Single and Combined Mutations in an Antibody Fv Modelled against a Bacterial DUF507 Family Protein

The target was a DUF507 family protein from Bacteria.

Target sequence: MDSIKDIVLDIFRRYAYGAPEDIIDRIERTAGLELDAVTPENAEPFLEAVRVELSAVMEGWKATFVTGVLRQLINKRINV

Starting antibody, heavy-chain then light-chain variable domain, each numbered sequentially: VH: EVQLQQSGAELVRAGSSVKMSCKASGYTFTDYSMNWVKQRPGQGLEWIGYILPYNGDTKYNEKFKGKTTLTVDKSSSTAYMQLRSLTSEDSAVYFCARGFNRDNPRVLAYWGQGTTLTVSS VL: DISMTQGTSSLSARLGDRVTISCRASQDIEAFLNWYQQKPDGTVSLLIYYADLLNSGVPSRFSGSGSGTDYSLTISTLEQEDIATYFCQQVKPDTTTFGGGTKLEIK

This is the structural model for those sequences.
């Protein structure tokens, strides 16, 4: 069972153009929570932070696309 | 369970118009795009366009502008497609298909059963 | 517009075979590509999204690969229920186009 961090790293290596660890650090700072603390209650604010930070390092339409992929995968993972 | 139930087969005269429906259930209708896809016999798939039920905004394949009007009725969770000035080239199966999520409206996660349209001269 | 070419319109294979279906884009589509299955009764379902991510409920014998302009769908061990036509689809902005389809039959 992959952790949320593993899911995010896998996707960022495929689609992100910057250093994945740096992007993750910015996302956690912007969202005010760590990847492993994502729950159904905070998933949408977290995904908005993802979209914002990805938009700083890639074209906006790609940032939206990658956020949508993460939305699907993260929501599947946190649905117990 | 997500379901898209399309209206029945249509036999219509060339030159007329037709309006077919796609009734959605099992999800929040206004949260997802509704796409329409054309398939002629023995041929591939052509994307017609989508509508966002939330606000009625549409995006069309340029090839289908002027031919097609997409609408929704939020109160009945039903999407509609109207085709005008019908010719034999419009004879096809037409699918409605729901988008994947808010960020990926053209990834077609759920499909209706299709509506067969036959245009007679 | 971005055109999508599936070079093989029809394939025959035996049960248990490894089957690969190809799809080529007219320009770099950066893995923004999906695969769909259309059963003989007309039923269409999403198999693979974003080149290689398996949609929920799809058997693990299906996989996707590729980058740039060249993409593939693979069925590791062909089963009877895999008789279908397979379509690729590119989803870059602002429109989307499908490949012509590959009809898979079992010998």
């Amino acid at each position: 069972m992959d952790s949320i961090k593993d899911i995010v790293l896998d996707i960022f290596r495929r689609y992100a153009y910057g250093a994945p660890e740096d992007i993750i650090d910015r996302i956690e700072r912007t969202a005010g929570l760590e990847l492993d603390a994502v729950t159904p209650e905070n998933a949408e604010p977290f995904l908005e932070a993802v979209r914002v930070e990805l938009s700083a390092v890639m074209e906006g339409w790609k940032a939206t696309f990658v956020t949508g992929v993460l939305r699907q995968l993260i929501n599947k993972r946190i649905n117990v | 369970e997500v379901q898209l139930q399309q209206s029945g087969a249509e036999l219509v005269r060339a030159g007329s118009s037709v309006k077919m429906s796609c009734k959605a259930s099992g999800y929040t209708f206004t949260d997802y795009s509704m796409n329409w896809v054309k398939q002629r016999p023995g041929q591939g798939l052509e994307w017609i366009g989508y509508i966002l039920p939330y606000n009625g905004d549409t995006k069309y394949n340029e090839k289908f502008k002027g031919k097609t009007t997409l609408t929704v009725d939020k109160s009945s969770s039903t999407a509609y497609m109207q085709l005008r000035s019908l010719t034999s080239e419009d004879s096809a199966v037409y699918f409605c298909a729901r988008g994947f999520n808010r960020d990926n409206p053209r990834v077609l996660a759920y499909w209706g059963q299709g509506t067969t349209l036959t245009v007679s001269s | 517009d971005i055109s999508m070419t599936q070079g093989t319109s029809s394939l025959s294979a035996r049960l248990g075979d490894r089957v690969t279906i190809s799809c080529r884009a007219s320009q770099d589509i950066e893995a923004f590509l999906n695969w769909y299955q259309q059963k003989p009764d007309g039923t269409v379902s999403l198999l693979i999204y974003y080149a290689d991510l398996l949609n929920s409920g799809v058997p693990s014998r299906f996989s996707g690969s590729g980058s740039g302009t060249d993409y593939s769908l693979t069925i590791s061990t062909l089963e009877q229920e895999d008789i279908a036509t397979y379509f690729c689809q590119q989803v870059k902005p602002d429109t989307t186009t499908f490949g012509g389809g590959t009809k898979l039959e079992i010998k």

The structures and the binding outcomes reported here were all computed, the outcomes reflecting predicted interface quality, and no experiment stands behind either.

1. The first variant carried the heavy-chain mutation Asp103 to Glu, in CDR-H3. In the starting design, the first incumbent, Asp103 packed against target Thr64 and Gly68 and formed a salt bridge with target Arg71. The variant was more likely to bind, by the model, and became the incumbent. Glu103 kept all of these contacts and added packing on target Thr67. Elsewhere, the backbones of light-chain Glu30 and Tyr50 gained hydrogen bonds to target Tyr15 and Arg14. The likely reason is that Glu preserved the negative charge facing Arg71 while its longer side chain reached more of the surface.

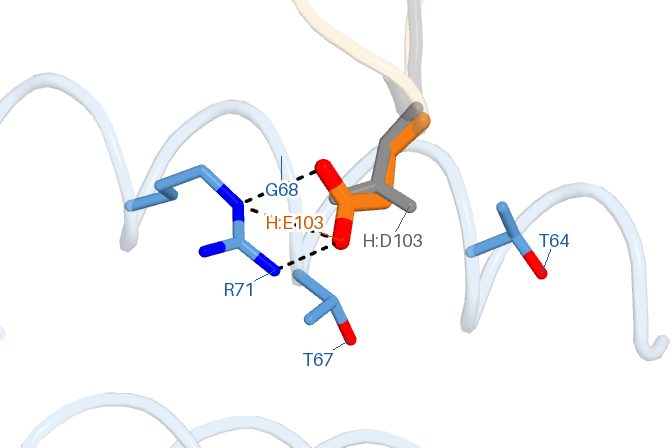
Heavy-chain Asp103 to Glu, with the old side chain in gray, the new one in orange and target Thr64, Thr67, Gly68 and Arg71 in blue. These views use one predicted model apiece and draw its polar contacts as dashes; the discussion ignores those that don't recur across predictions.

2. Next came heavy-chain Asn101 to Thr, also in CDR-H3. The Asn101 side chain had hydrogen-bonded to the backbone of target Gly68 and packed on Gly68 and Arg71. The predicted effect was negative, and the incumbent stayed. Thr101 packed on target Arg71 and Gln72 but made no hydrogen bond. Both light-chain backbone hydrogen bonds seen in the incumbent also disappeared, as did the packing of light-chain Tyr49 on target Val69. Thr lacks the amide group of Asn, which probably cost the polar contact with Gly68.

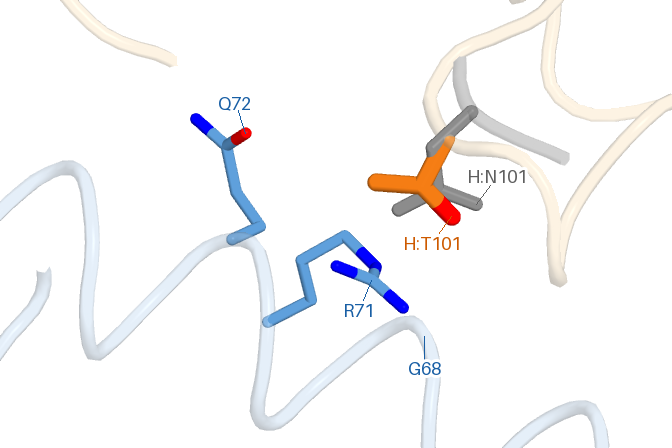
Heavy-chain Asn101 to Thr, with target Gly68, Arg71 and Gln72.

3. Heavy-chain Phe100 to Lys changed a CDR-H3 residue whose aromatic ring packed on target Gln72. By the model, this variant was far less likely to bind than the incumbent, which was retained. Lys100 could not be placed with confidence, so there were no new contacts to interpret. A plausible reason is that a charged side chain was a poor substitute for a hydrophobic one at this position.

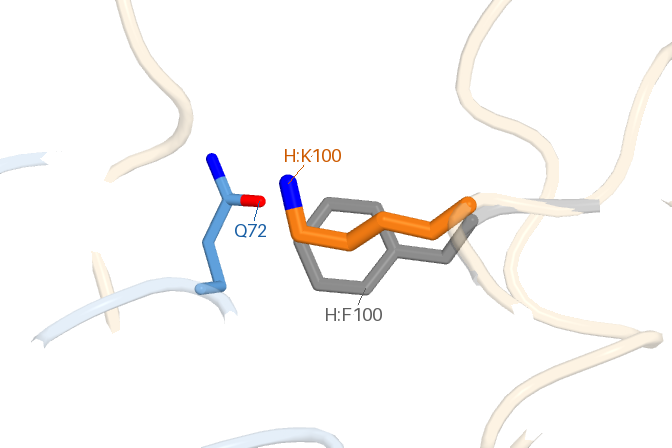
Heavy-chain Phe100 to Lys, with the variant laid onto the earlier design's pose and target Gln72 shown.

4. Heavy-chain Asn104 to Gly removed a CDR-H3 side chain that had hydrogen-bonded to the backbone of target Phe65 and packed on Phe65 and Gly68. The predicted effect was strongly negative, and the incumbent was unchanged. The model gave no trustworthy placement for the variant. Because Gly has no side chain, it could not have replaced either the hydrogen bond or the packing, which probably contributed to the loss.

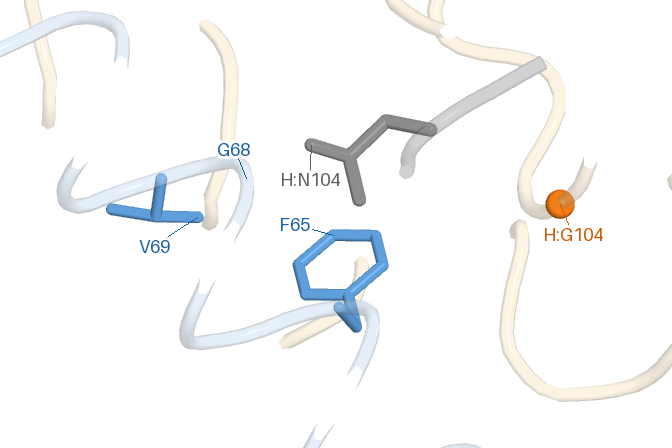
Heavy-chain Asn104 to Gly, with the variant laid onto the earlier design's pose and target Phe65, Gly68 and Val69 shown.

5. Three mutations were then combined: heavy-chain Arg102 to Tyr in CDR-H3, light-chain Tyr49 to Ser in the framework, and light-chain Lys92 to Leu in CDR-L3. Arg102 had formed a salt bridge with target Glu44 and packed on target Arg71, despite sharing its positive charge. Tyr49 had packed on target Val69 and Gln72, and Lys92 on target Trp61. Together the changes made binding much less likely, by the model, and the incumbent held. None of the three new residues was confidently positioned. The combination removed a salt bridge and an aromatic side chain at once, but the result could not be assigned to any one mutation.

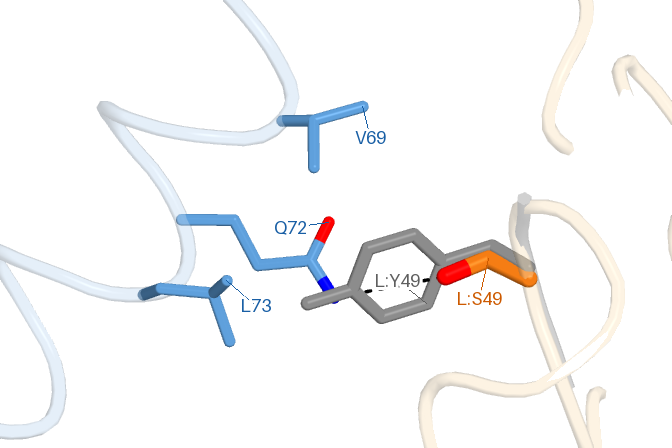
Light-chain Tyr49 to Ser, with target Val69, Gln72 and Leu73.

6. Light-chain Tyr50 to Arg altered a well-connected CDR-L2 residue. Tyr50 had packed on target Arg14, Tyr15, Phe65 and Val69, hydrogen-bonded to Tyr15, and made a backbone hydrogen bond to Arg14. The variant was far less likely to bind, by the model, so the incumbent remained. Its interface could not be modelled with confidence. The mutation exchanged an aromatic ring for a positive charge near target Arg14, and repulsion together with lost packing is a reasonable explanation.

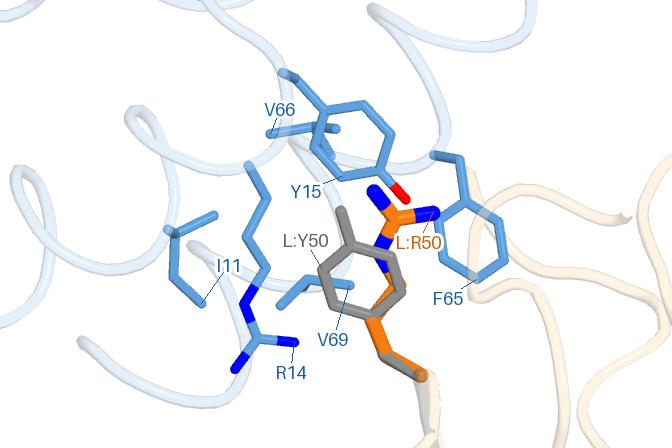
Light-chain Tyr50 to Arg, with the variant laid onto the earlier design's pose and target Ile11, Arg14, Tyr15, Phe65, Val66 and Val69 shown.

7. Heavy-chain Phe100 to Leu returned to the residue packed on target Gln72. The predicted effect was close to neutral, and the incumbent was kept. Leu100 still packed on Gln72, although the backbone hydrogen bonds from light-chain Glu30 to target Tyr15 and from light-chain Tyr50 to target Arg14 were lost. The retained hydrophobic character probably explains why so little changed.

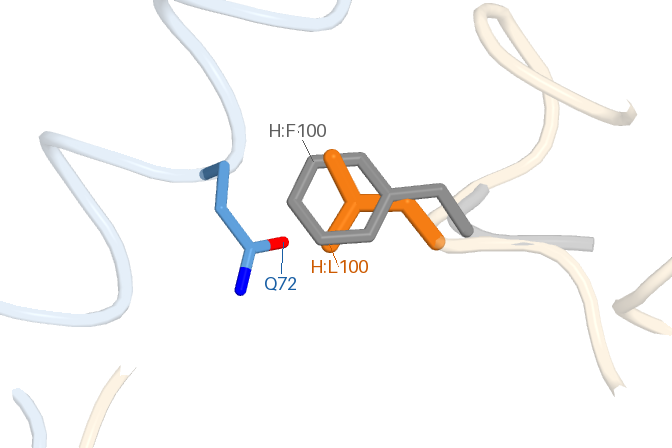
Heavy-chain Phe100 to Leu, with target Gln72.

8. At the same position, heavy-chain Phe100 to Asp replaced the ring on target Gln72 with a short acidic side chain. A large negative effect was predicted, leaving the incumbent in place. Asp100 had no reliable modelled position. Lys had fared equally poorly here and Leu had been tolerated, which suggests that charge of either sign was unfavorable.

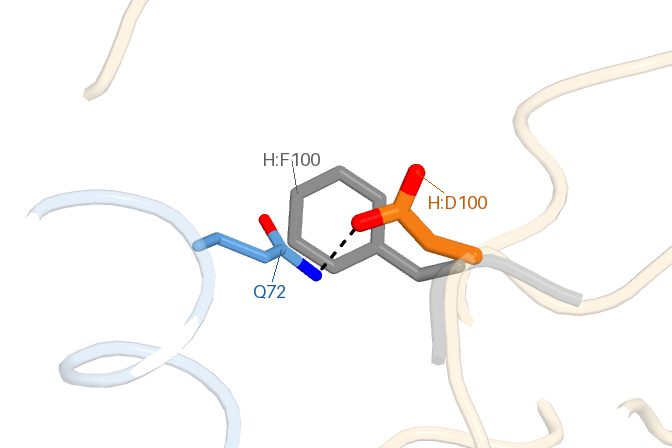
Heavy-chain Phe100 to Asp, with target Gln72.

9. Light-chain Lys92 to Ser shortened a CDR-L3 side chain that had packed on target Trp61. By the model, the variant was more likely to bind, and it became the incumbent. Ser92 made only slight contact with Trp61. The contacts therefore did not explain the gain; they showed only that the Lys packing was not needed for a favorable prediction.

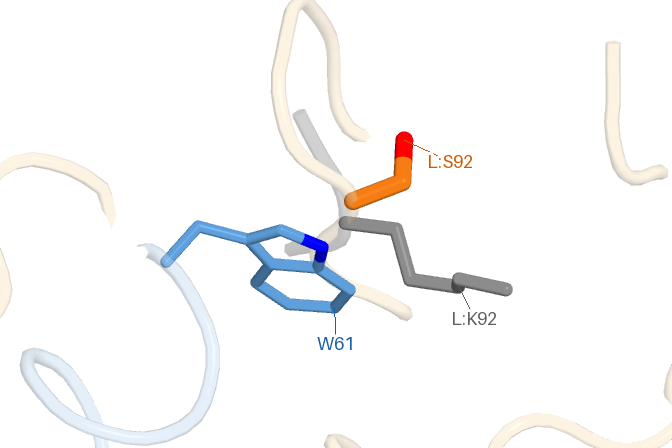
Light-chain Lys92 to Ser, with target Trp61.

10. Light-chain Asp52 to Arg reversed the charge of a CDR-L2 residue that had formed a salt bridge with target Arg14. The predicted effect was positive, and this variant replaced the incumbent. Arg52 lightly touched target Ile7 and Asp10. Light-chain Glu30 gained a hydrogen bond to target Tyr15 and packing on Lys62, while light-chain Phe32 gained packing on Val66. In exchange, light-chain Tyr50 lost its packing on and backbone hydrogen bond to Arg14, and its hydrogen bond to Tyr15. Attraction between Arg52 and the acidic Asp10 may have outweighed the lost salt bridge.

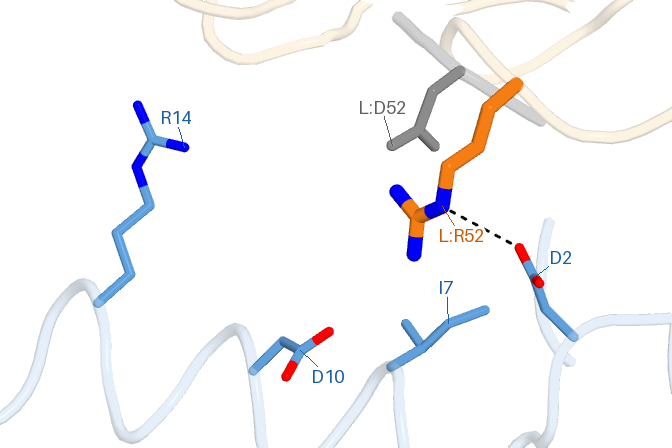
Light-chain Asp52 to Arg, with target Asp2, Ile7, Asp10 and Arg14.

11. Light-chain Pro93 to Asn affected a CDR-L3 residue packed on target Trp61. The variant was far less likely to bind, by the model, and the incumbent stood. Asn93 only grazed Trp61. Packing was also lost between heavy-chain Glu103 and target Thr67, light-chain Glu30 and Lys62, and light-chain Phe32 and Trp61. These losses were modest beside so large a predicted drop, which they did not fully explain.

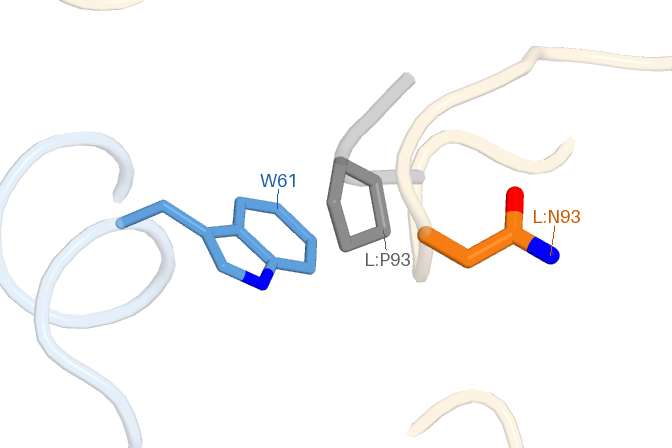
Light-chain Pro93 to Asn, with target Trp61.

12. Another variant combined heavy-chain Asn101 to Gln, light-chain Tyr49 to Ile and light-chain Pro93 to Glu. Asn101 had hydrogen-bonded to the backbone of target Gly68 and packed on that residue, Tyr49 had packed on target Val69 and Gln72, and Pro93 on Trp61. The combined effect was predicted to be positive, giving a new incumbent. Gln101 hydrogen-bonded to and packed on Gln72, whereas Ile49 made slight contact with Val69 and Ile78, and Glu93 with Trp61. Heavy-chain Phe100 and light-chain Leu53 gained packing on target Ile78, and light-chain Tyr50 on Ile11. Heavy-chain Arg102 lost its salt bridge with Glu44 but also its proximity to Arg71, and Glu103 lost its packing on Thr67. Gln keeps the amide of Asn on a longer side chain, which may have helped it engage Gln72, but the gain belonged to the set and not to any single mutation.

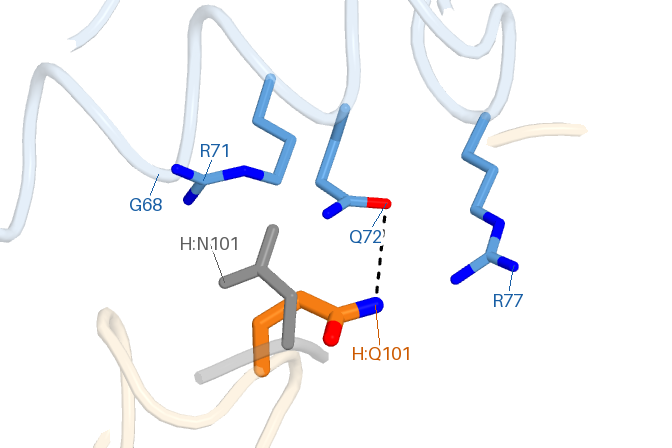
Heavy-chain Asn101 to Gln, with target Gly68, Arg71, Gln72 and Arg77.

13. Heavy-chain Phe100 to Ile was made where Phe100 now packed on target Gln72 and Ile78. Binding was about as likely as before, by the model, and the incumbent was kept. Ile100 packed on Gln72 and Arg77. New hydrogen bonds from heavy-chain Gln101 to the Gly68 backbone and from Asn104 to Gln72, plus packing of light-chain Ile49 on Ile78, accompanied the loss of light-chain packing by Tyr50 on Phe65 and Leu53 on Val80. As with Leu, a hydrophobic replacement was probably sufficient.

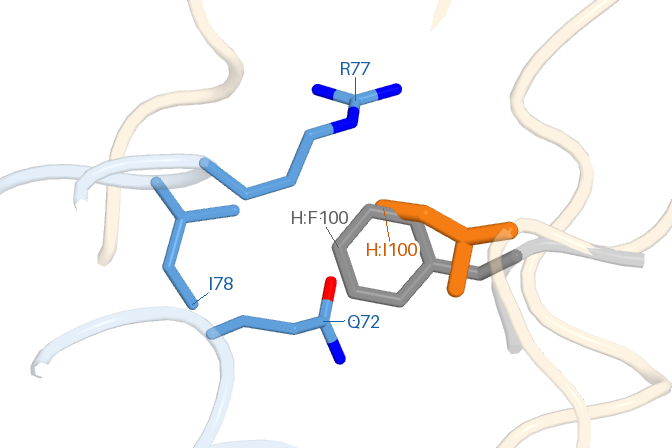
Heavy-chain Phe100 to Ile, with target Gln72, Arg77 and Ile78.

14. Heavy-chain Gln101 to Arg and Asn104 to Tyr were combined with light-chain Arg52 to Gln. In the incumbent, Gln101 hydrogen-bonded to and packed on target Gln72, Asn104 hydrogen-bonded to the backbone of Phe65 and packed on it, and Arg52 formed salt bridges with Asp2 and Asp10. The predicted effect was strongly negative, so the incumbent was not replaced. Arg101 barely met Gln72 and Arg77. Tyr104 packed on Phe65 and Gly68 and hydrogen-bonded to the Gly68 backbone, while Gln52 kept only a hydrogen bond to Asp10. Being neutral, Gln52 could not maintain the salt bridges, a likely contributor, though the three effects could not be separated.

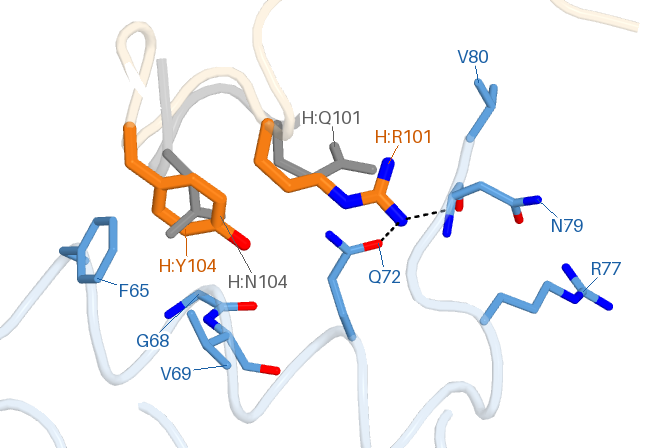
Heavy-chain Asn104 to Tyr and Gln101 to Arg, with target Phe65, Gly68, Val69, Gln72, Arg77, Asn79 and Val80.

15. Heavy-chain Asn104 to Tyr was next modelled alone, again replacing the side chain bonded to the Phe65 backbone and packed on Phe65. The variant was less likely to bind, by the model, though the drop was smaller than for the preceding combination; the incumbent remained. Tyr104 packed on Phe65 without the hydrogen bond. Heavy-chain Glu103 lost packing on Gly68, and light-chain Ser56 lost a backbone-to-backbone hydrogen bond with Arg77. Losing the amide of Asn probably mattered more than gaining an aromatic ring.

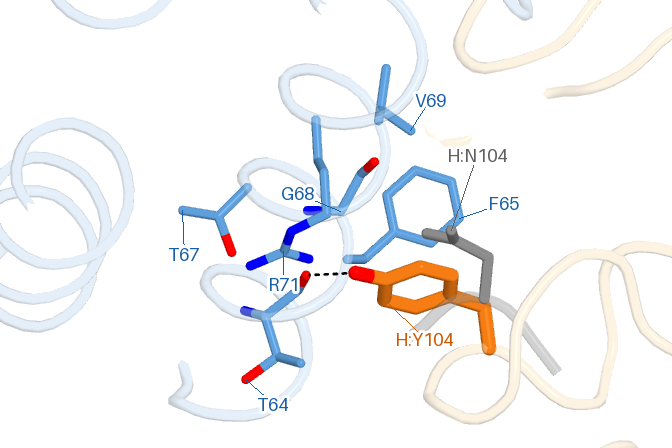
Heavy-chain Asn104 to Tyr, with target Thr64, Phe65, Thr67, Gly68, Val69 and Arg71.

16. Heavy-chain Asn104 to Gln tested a longer amide in the same place, against the same Phe65 contacts. The model predicted essentially no change, and the incumbent was retained. Gln104 preserved the hydrogen bond to the Phe65 backbone and the packing on Phe65, and added a hydrogen bond to Gln72. The shared amide chemistry probably accounts for the tolerance, while the extra bond brought no clear predicted benefit.

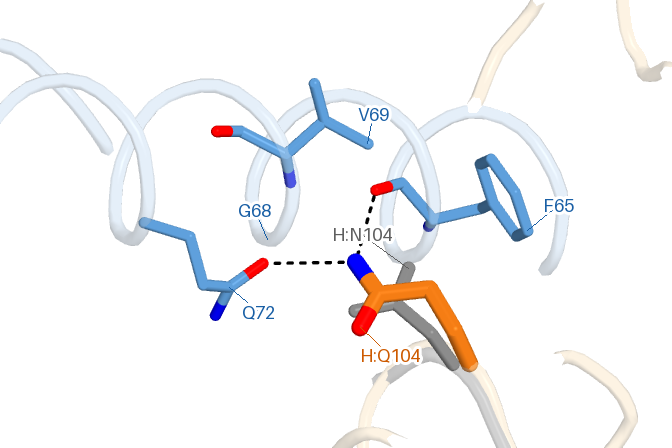
Heavy-chain Asn104 to Gln, with target Phe65, Gly68, Val69 and Gln72.

17. Three light-chain mutations were combined: Phe32 to Ile in CDR-L1, and Tyr50 to Val and Leu53 to Thr in CDR-L2. Phe32 had packed on target Lys62, Phe65 and Val66. Tyr50 had packed on Ile11, Phe65, Val66 and Val69 and hydrogen-bonded to Arg14, and Leu53 had packed on Ile78 and Val80. The variant was far less likely to bind, by the model, and did not displace the incumbent. No dependable interface was predicted for it. Losing two aromatic rings and a hydrophobic side chain together probably weakened the modelled packing, but the individual contributions remained unknown.

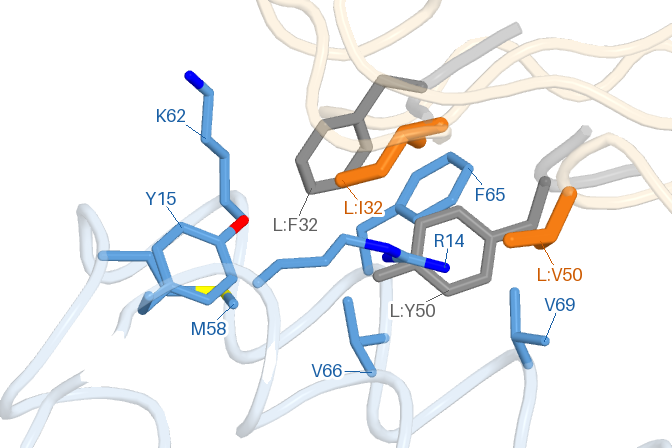
Light-chain Tyr50 to Val and Phe32 to Ile, with the variant laid onto the earlier design's pose and target Arg14, Tyr15, Met58, Lys62, Phe65, Val66 and Val69 shown.

The best design was the variant from paragraph 12, which carried heavy-chain Asn101 to Gln and Asp103 to Glu, and light-chain Tyr49 to Ile, Asp52 to Arg, Lys92 to Ser and Pro93 to Glu. It was far more likely to bind than the starting design, by the model, and its interface was predicted with confidence.

Final sequence: VH: EVQLQQSGAELVRAGSSVKMSCKASGYTFTDYSMNWVKQRPGQGLEWIGYILPYNGDTKYNEKFKGKTTLTVDKSSSTAYMQLRSLTSEDSAVYFCARGFQRENPRVLAYWGQGTTLTVSS VL: DISMTQGTSSLSARLGDRVTISCRASQDIEAFLNWYQQKPDGTVSLLIIYARLLNSGVPSRFSGSGSGTDYSLTISTLEQEDIATYFCQQVSEDTTTFGGGTKLEIK

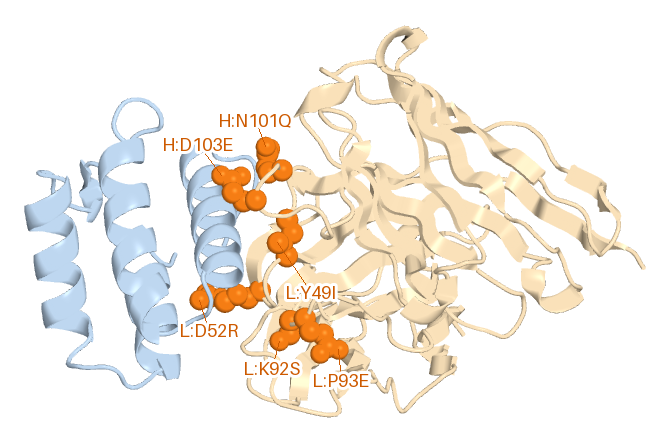
The whole final complex, with the target in pale blue, the binder in pale orange and the side chains that differ from the start as orange spheres.

For this target, the predictions favored a heavy-chain CDR-H3 with a distinct role at each position. Position 100 needed an uncharged hydrophobic side chain near Gln72: Phe, Leu and Ile were nearly equivalent, while Lys and Asp were strongly disfavored. Position 103 favored an acidic residue facing Arg71, with Glu preferred to Asp. Position 104 needed an amide that could bond to the Phe65 backbone, supplied by Asn or Gln but not by Gly or Tyr. At position 101, Asn was preferred to Thr; Gln appeared in a successful combination and Arg in an unsuccessful one, so neither was judged alone. On the light chain, Tyr50 was best left aromatic, since Arg was strongly disfavored and Val failed alongside other changes. Keeping Phe32 and Leu53 was the cautious choice, as they were replaced only in that same failed combination. Position 52 favored Arg, near Asp2 and Asp10, over Asp. Around Trp61, Ser was preferred to Lys at position 92, while at position 93 Asn was to be avoided and Glu was supported only within a combination. Overall, the predictions favored hydrophobic and aromatic packing around Phe65 and Val69, charges opposite to those of the target, and amides where its backbone could be bonded.